Client: The target is an ESAT-6-like protein from Bacillota: MSVKINVDPARLEASASHIEQMYMNYEREYRRLFQDVQTMGNNWQGKDNQAFVQQINGFAKDFASMRNLMKEYAEFLKASARAYRNTQNERAQQARHLIN

The starting nanobody, numbered sequentially along its chain, is: QVQLQESGGGLVQAGGSLRLSCTTSGFTSSIHIYSWFRQAPGEEREFVGAIDVVLELTYYADSVKGRFTISRDNAKNTFYLQMNSLKTEDTAVYYCAAAPRYYLGVKRPELYDYWGQGTQVTVSS

A model of the two together, with the target as the first chain:
Amino acid sequence: MSVKINVDPARLEASASHIEQMYMNYEREYRRLFQDVQTMGNNWQGKDNQAFVQQINGFAKDFASMRNLMKEYAEFLKASARAYRNTQNERAQQARHLIN
Amino acid sequence: QVQLQESGGGLVQAGGSLRLSCTTSGFTSSIHIYSWFRQAPGEEREFVGAIDVVLELTYYADSVKGRFTISRDNAKNTFYLQMNSLKTEDTAVYYCAAAPRYYLGVKRPELYDYWGQGTQVTVSS
Repeated sequence: MSVKINVDPARLEASASHIEQMYMNYEREYRRLFQDVQTMGNNWQGKDNQAFVQQINGFAKDFASMRNLMKEYAEFLKASARAYRNTQNERAQQARHLIN
Repeated sequence: QVQLQESGGGLVQAGGSLRLSCTTSGFTSSIHIYSWFRQAPGEEREFVGAIDVVLELTYYADSVKGRFTISRDNAKNTFYLQMNSLKTEDTAVYYCAAAPRYYLGVKRPELYDYWGQGTQVTVSS
């Protein structure tokens, strides 16, 4: 027994737009943090603490990776919406050919 | 090893525009920050701007903010300095530089491991 799935492409598109807004806000916030870190470093006297520098680099990579995952998911939802729209259009065309 | 080569320098009149290129080669996957510095005769090297390639952030010296833009083309292993509204005080040798990791303070030239040979920019009045 199969389960019928009703997909609304507009909901997929709306969810993609929401995720895009979320990761843009997330990106803006961590970019501000790293701007402040660089400003602090420009006035740093003496040798950088290499362990602290390695930690900051790790955080930068983690934040960028999470942003990229959110971006990829938004693109997946958009592609899914396009695929479902194409299927719906084909079914509508077939229904028109059955009407006589 | 990372190698950097600047190009695009030349003579331009004040108010004009010029785009510098820095072509990169070698083990560039380890580079986190690319930057532009400049040096006028008898002066110390001056920070112009930088790009953090992990966070996709740009930084500019106050003297060039709003006039210069750094951009990057990963497919060509090249980054650019677009210079608009040029002034005679922008006359200098421009160097690109690269840092293989996490810098505290992009304006600190002593923290950059790799440097290009420089390209002359001359702005005439």

Consultant: All the structures and changes in binding here are predictions, not measurements.

Client: The first mutant changes binder valine 54 to phenylalanine, tyrosine 102 to valine and arginine 108 to serine. What happens?

Consultant: Val54 rests on target Lys61, Tyr102 on target Val53 and Asn57, and Arg108 bonds to target Asp48 and the Gly46 backbone. The combination is predicted to be deleterious, so the start remains the running best. No reliable pose emerges, and no single substitution can be blamed.

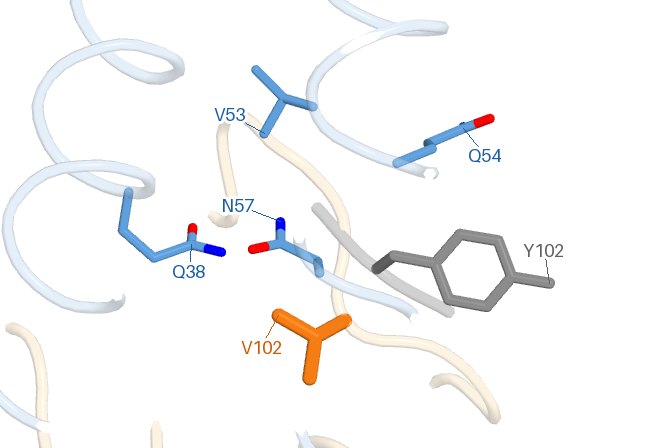
Tyrosine 102 to valine near target Val53 and Asn57, with the old side chain gray, the new orange and the target blue. Here and below, any dashes link polar atoms that lie close in one sampled model; only those that persist from model to model count as bonds in the text.

Client: What about binder leucine 104 to lysine?

Consultant: Leu104 sits against target Phe52 and Val53. This mutant is expected to be a weaker binder. Its placement is uncertain, but that hydrophobic patch probably accommodates a charge poorly.

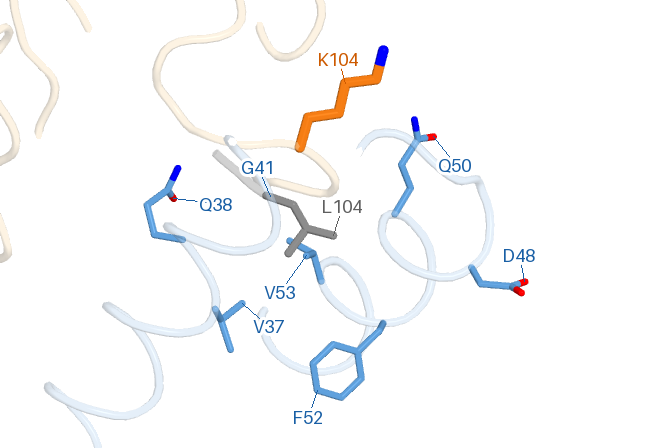
Leucine 104 to lysine, beside target Val37, Phe52 and Val53.

Client: And binder leucine 57 to isoleucine with tyrosine 102 to tryptophan?

Consultant: Leu57 touches target Arg31, while Tyr102 meets target Val53 and Asn57. The pair is predicted to be beneficial and becomes the running best. Ile57 adds target Gln35, and Trp102 adds target Phe34, Val37, Gln38, Ile56 and a backbone hydrogen bond with Asn57, though binder Leu104 loses target Phe52. Wider nonpolar coverage may help, but neither substitution is isolated.

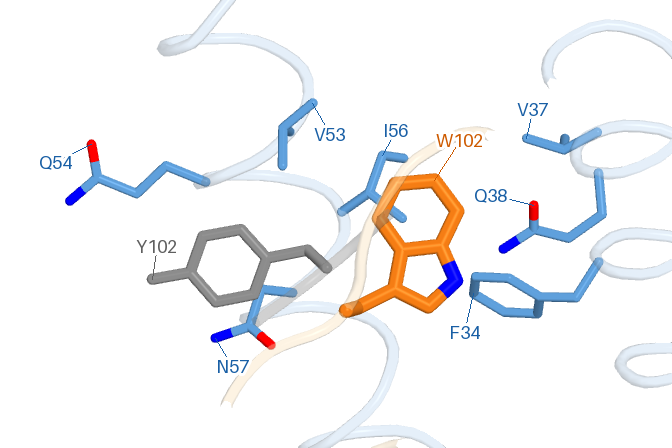
Tyrosine 102 to tryptophan, among target Phe34, Val37, Ile56 and Asn57.

Client: How does binder histidine 32 to glutamine fare?

Consultant: His32 only grazes target Asn57 and Ala60. The substitution is predicted to be strongly deleterious. There is no dependable pose, and such light contacts don't explain so large a loss.

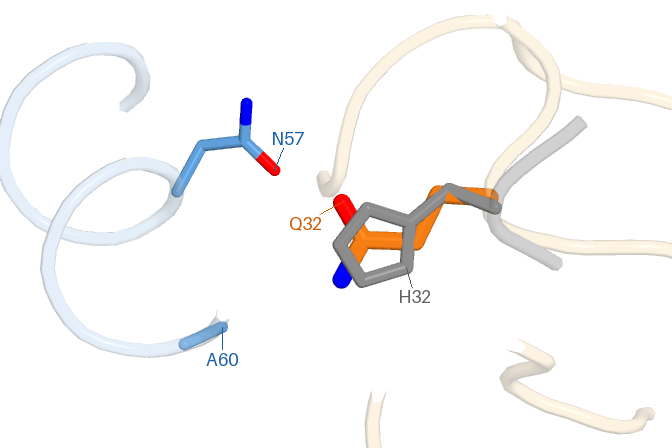
Histidine 32 to glutamine, near target Asn57 and Ala60.

Client: Suppose we change binder leucine 55 to phenylalanine and tryptophan 102 to isoleucine?

Consultant: Leu55 nestles against target Tyr30, Phe34 and Ala60, adjoining the patch under Trp102. A much weaker binder is expected, with no trustworthy pose. Crowding at 55 or losing the ring at 102 could be responsible.

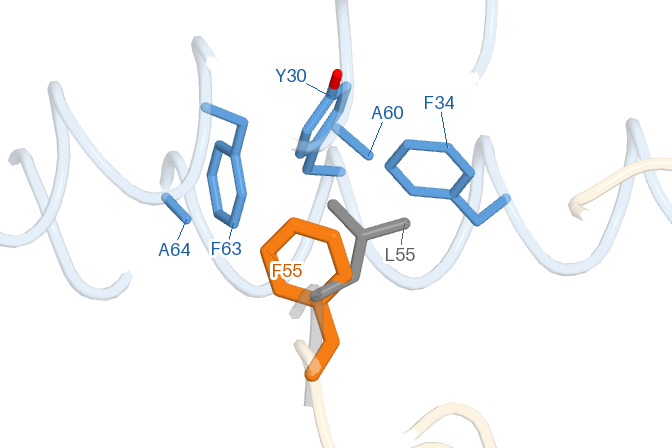
Leucine 55 to phenylalanine, beside target Tyr30, Phe34 and Ala60.

Client: What about binder histidine 32 to phenylalanine?

Consultant: His32 lies just within reach of target Asn57 and Ala60. This substitution is predicted to be deleterious. Phe32 packs against both, so contact alone seems insufficient; its lack of a hydrogen-bonding group may be the reason.

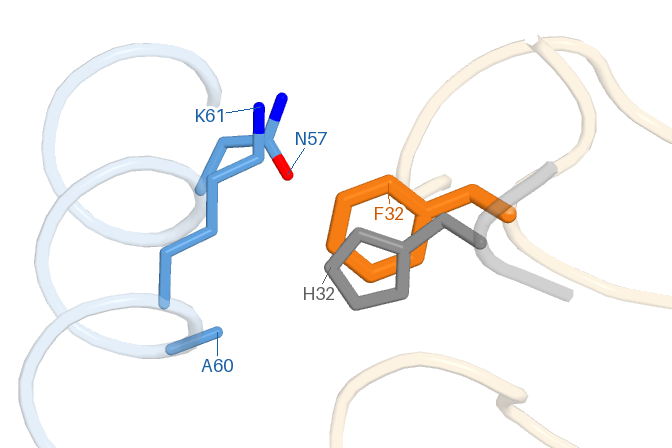
Histidine 32 to phenylalanine, near target Asn57, Ala60 and Lys61.

Client: And binder tyrosine 103 to isoleucine?

Consultant: Tyr103 makes a backbone hydrogen bond with target Gln38. The mutant is expected to be a stronger binder and takes over as the running best. That bond persists. Elsewhere, binder Leu55 and Thr58 gain backbone bonds with target Tyr30 and Gln35 respectively, binder Ile57 trades target Gln35 for Tyr30, and Trp102 leaves target Gln38. The benefit may be indirect, through resettled loops.

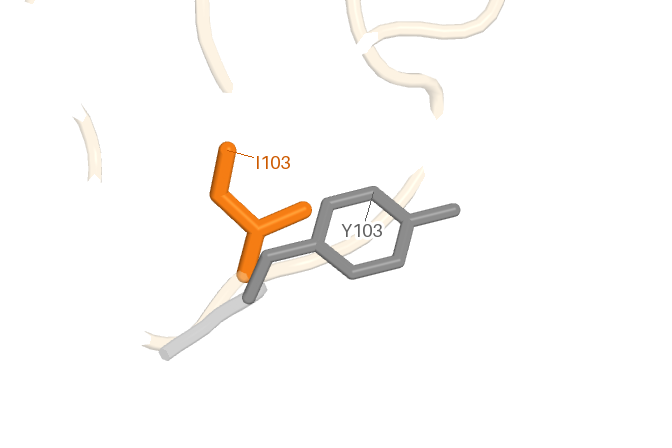
Tyrosine 103 to isoleucine, with no target residue near enough to show.

Client: What does binder tryptophan 102 to arginine do?

Consultant: Trp102 covers target Phe34, Val37, Val53, Ile56 and Asn57. The change is predicted to be severely deleterious. Arg102 keeps only Asn57, and binder residues 54 to 56 lose contacts with target Tyr30 and Arg67. A charged chain probably cannot replace a ring on this largely nonpolar surface.

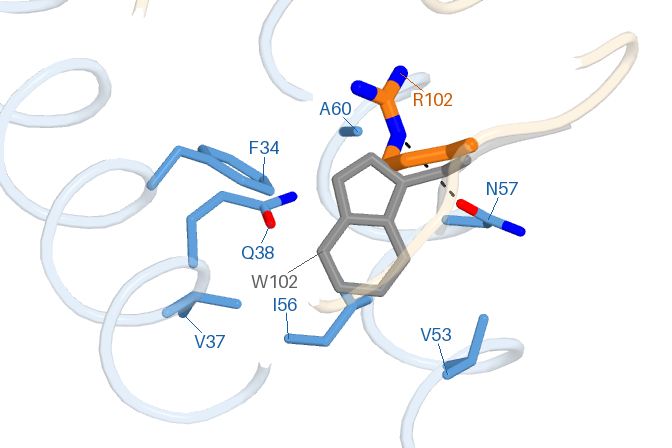
Tryptophan 102 to arginine, among target Phe34, Val37, Ile56 and Asn57.

Client: How about binder glycine 105 to glutamine with leucine 111 to histidine?

Consultant: Gly105 bonds through its backbone to target Gln38, and Leu111 brushes target Asp48. Weaker binding is expected. Gln105 bonds to the target's Gly41 backbone instead, His111 hydrogen-bonds to Asp48, and binder residues 55 to 57 shift from target Tyr30 and Arg67 toward Arg31 and Gln35. The new bonds may not repay that rearrangement.

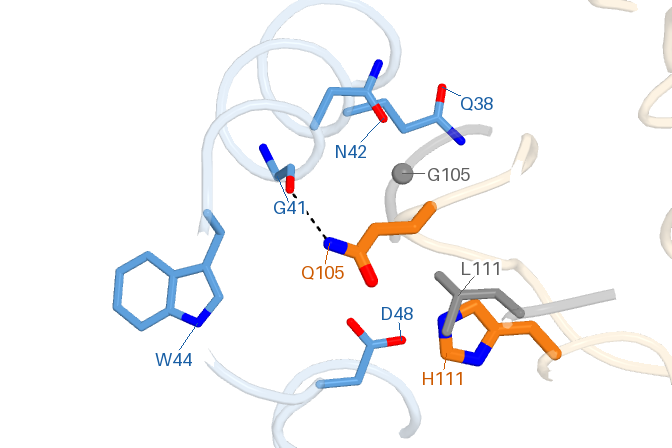
Glycine 105 to glutamine and leucine 111 to histidine, near target Gln38, Gly41 and Asp48.

Client: And binder serine 30 to aspartate, histidine 32 to arginine and tryptophan 102 to tyrosine?

Consultant: Ser30 has no stable contact, His32 skims target Asn57, and Trp102 covers its nonpolar patch. Together the substitutions are predicted to be beneficial, and all three join the running best. Asp30 still has no steady partner, Arg32 hydrogen-bonds to Asn57, and Tyr102 bonds to target Gln38 while touching Ile56 and Asn57. These polar bonds may outweigh the lost packing, though the credit cannot be divided.

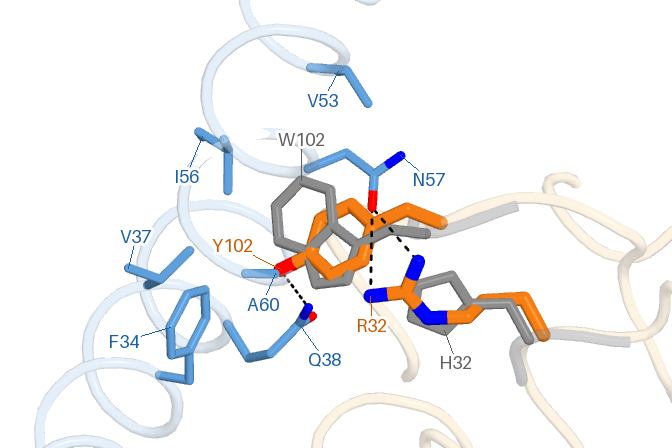
Tryptophan 102 to tyrosine and histidine 32 to arginine, near target Gln38, Ile56 and Asn57.

Client: What happens with binder isoleucine 57 to valine?

Consultant: Ile57 lies on target Tyr30, Arg31 and Phe34. The substitution is predicted to be neutral, so isoleucine stays. The shorter Val57 loses Phe34, apparently a dispensable contact here.

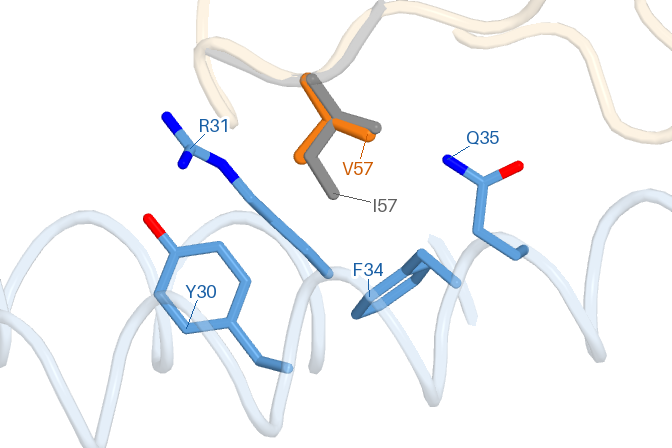
Isoleucine 57 to valine, beside target Tyr30, Arg31 and Phe34.

Client: And binder lysine 107 to arginine?

Consultant: Lys107 leans on target Asn42 and makes a backbone bond with it. Binding is expected to be about the same, and lysine is kept. Arg107 preserves both contacts, suggesting either long, positive side chain serves.

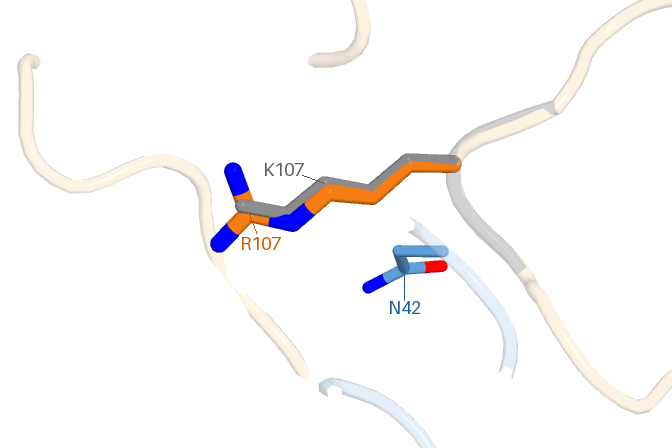
Lysine 107 to arginine, beside target Asn42.

Client: What about binder valine 54 to alanine?

Consultant: Val54 has a backbone bond with target Arg67. This mutant is expected to be a weaker binder. Ala54 loses that bond and scarcely reaches target Ala64, while binder Leu55 loses its bond with target Tyr30. Some bulk here may help position the loop.

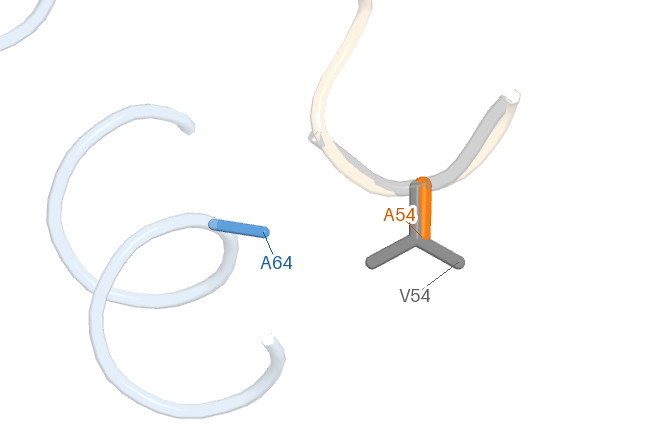
Valine 54 to alanine, near target Ala64.

Client: How does binder arginine 32 to glutamine fare with glutamate 56 to tyrosine?

Consultant: Arg32 bonds to target Asn57. Glu56 sits near the like charge of target Glu27, with a backbone bond to target Arg31 and a salt bridge to Arg67. The pair is predicted to be highly deleterious. Gln32 hardly meets Asn57, while Tyr56 gains a hydrogen bond to target Asn68 but cannot form the salt bridge. Either loss could matter.

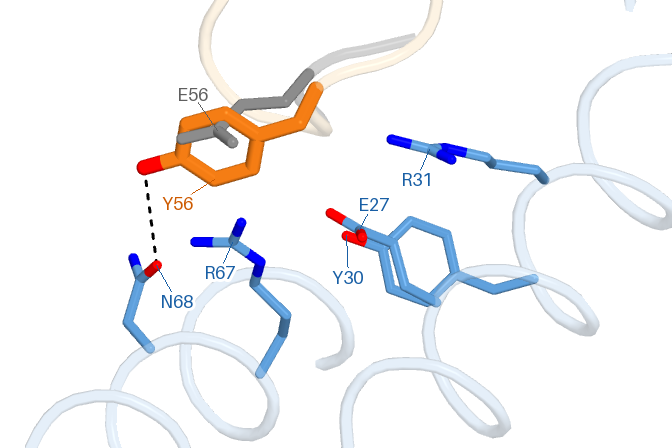
Glutamate 56 to tyrosine, among target Glu27, Arg31, Arg67 and Asn68.

Client: What about binder tyrosine 102 to histidine with arginine 108 to leucine?

Consultant: Tyr102 engages target Gln38, Ile56 and Asn57, while Arg108 contacts target Gly41 and Asn42 and forms a salt bridge with Asp48. A far weaker binder is expected, and no clear pose emerges. The smaller ring or the lost charge could be responsible.

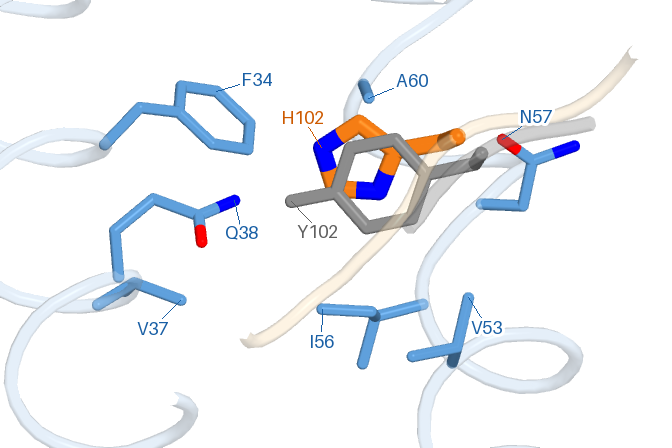
Tyrosine 102 to histidine, near target Gln38, Ile56 and Asn57.

Client: And binder valine 54 to leucine?

Consultant: Val54 bonds through its backbone to target Arg67. The change is predicted to be neutral, and the running best stands. Leu54 instead rests on target Lys61 and Ala64, which may offset the lost bond.

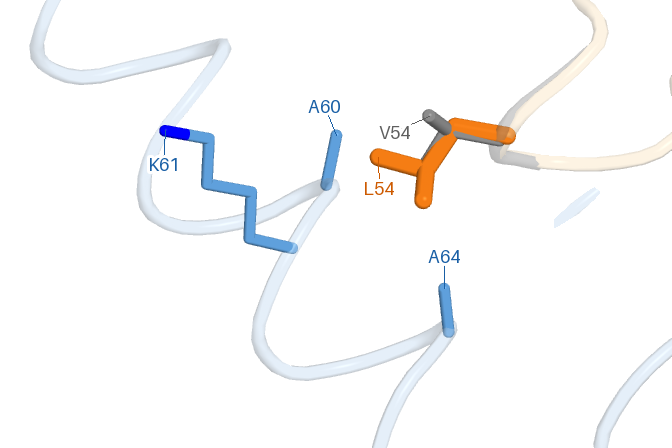
Valine 54 to leucine, near target Ala60, Lys61 and Ala64.

Client: Which design is best overall?

Consultant: The one carrying Asp30, Arg32, Ile57 and Ile103, with Tyr102 restored, is expected to be a far stronger binder than the start: QVQLQESGGGLVQAGGSLRLSCTTSGFTSDIRIYSWFRQAPGEEREFVGAIDVVLEITYYADSVKGRFTISRDNAKNTFYLQMNSLKTEDTAVYYCAAAPRYILGVKRPELYDYWGQGTQVTVSS

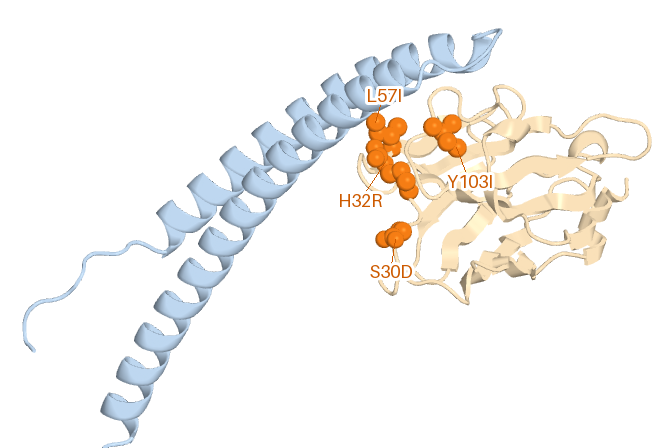
The final complex, target pale blue and binder pale orange, with side chains that differ from the start as orange spheres.

Client: What does this target want from a binder?

Consultant: The predictions favor aliphatic residues at binder positions 55 and 57 against target Tyr30 and Phe34, leucine at 104 against target Phe52 and Val53, and tyrosine or tryptophan at 102. They prefer isoleucine to tyrosine at 103, in a loop whose backbone bonds to target Gln38 and Asn42. Binder Arg32, Glu56 and Arg108 supply polar partners for target Asn57, Arg67 and Asp48 respectively. The predictions disfavor positive charge at 102 or 104, alanine at 54, and glutamine or phenylalanine at 32.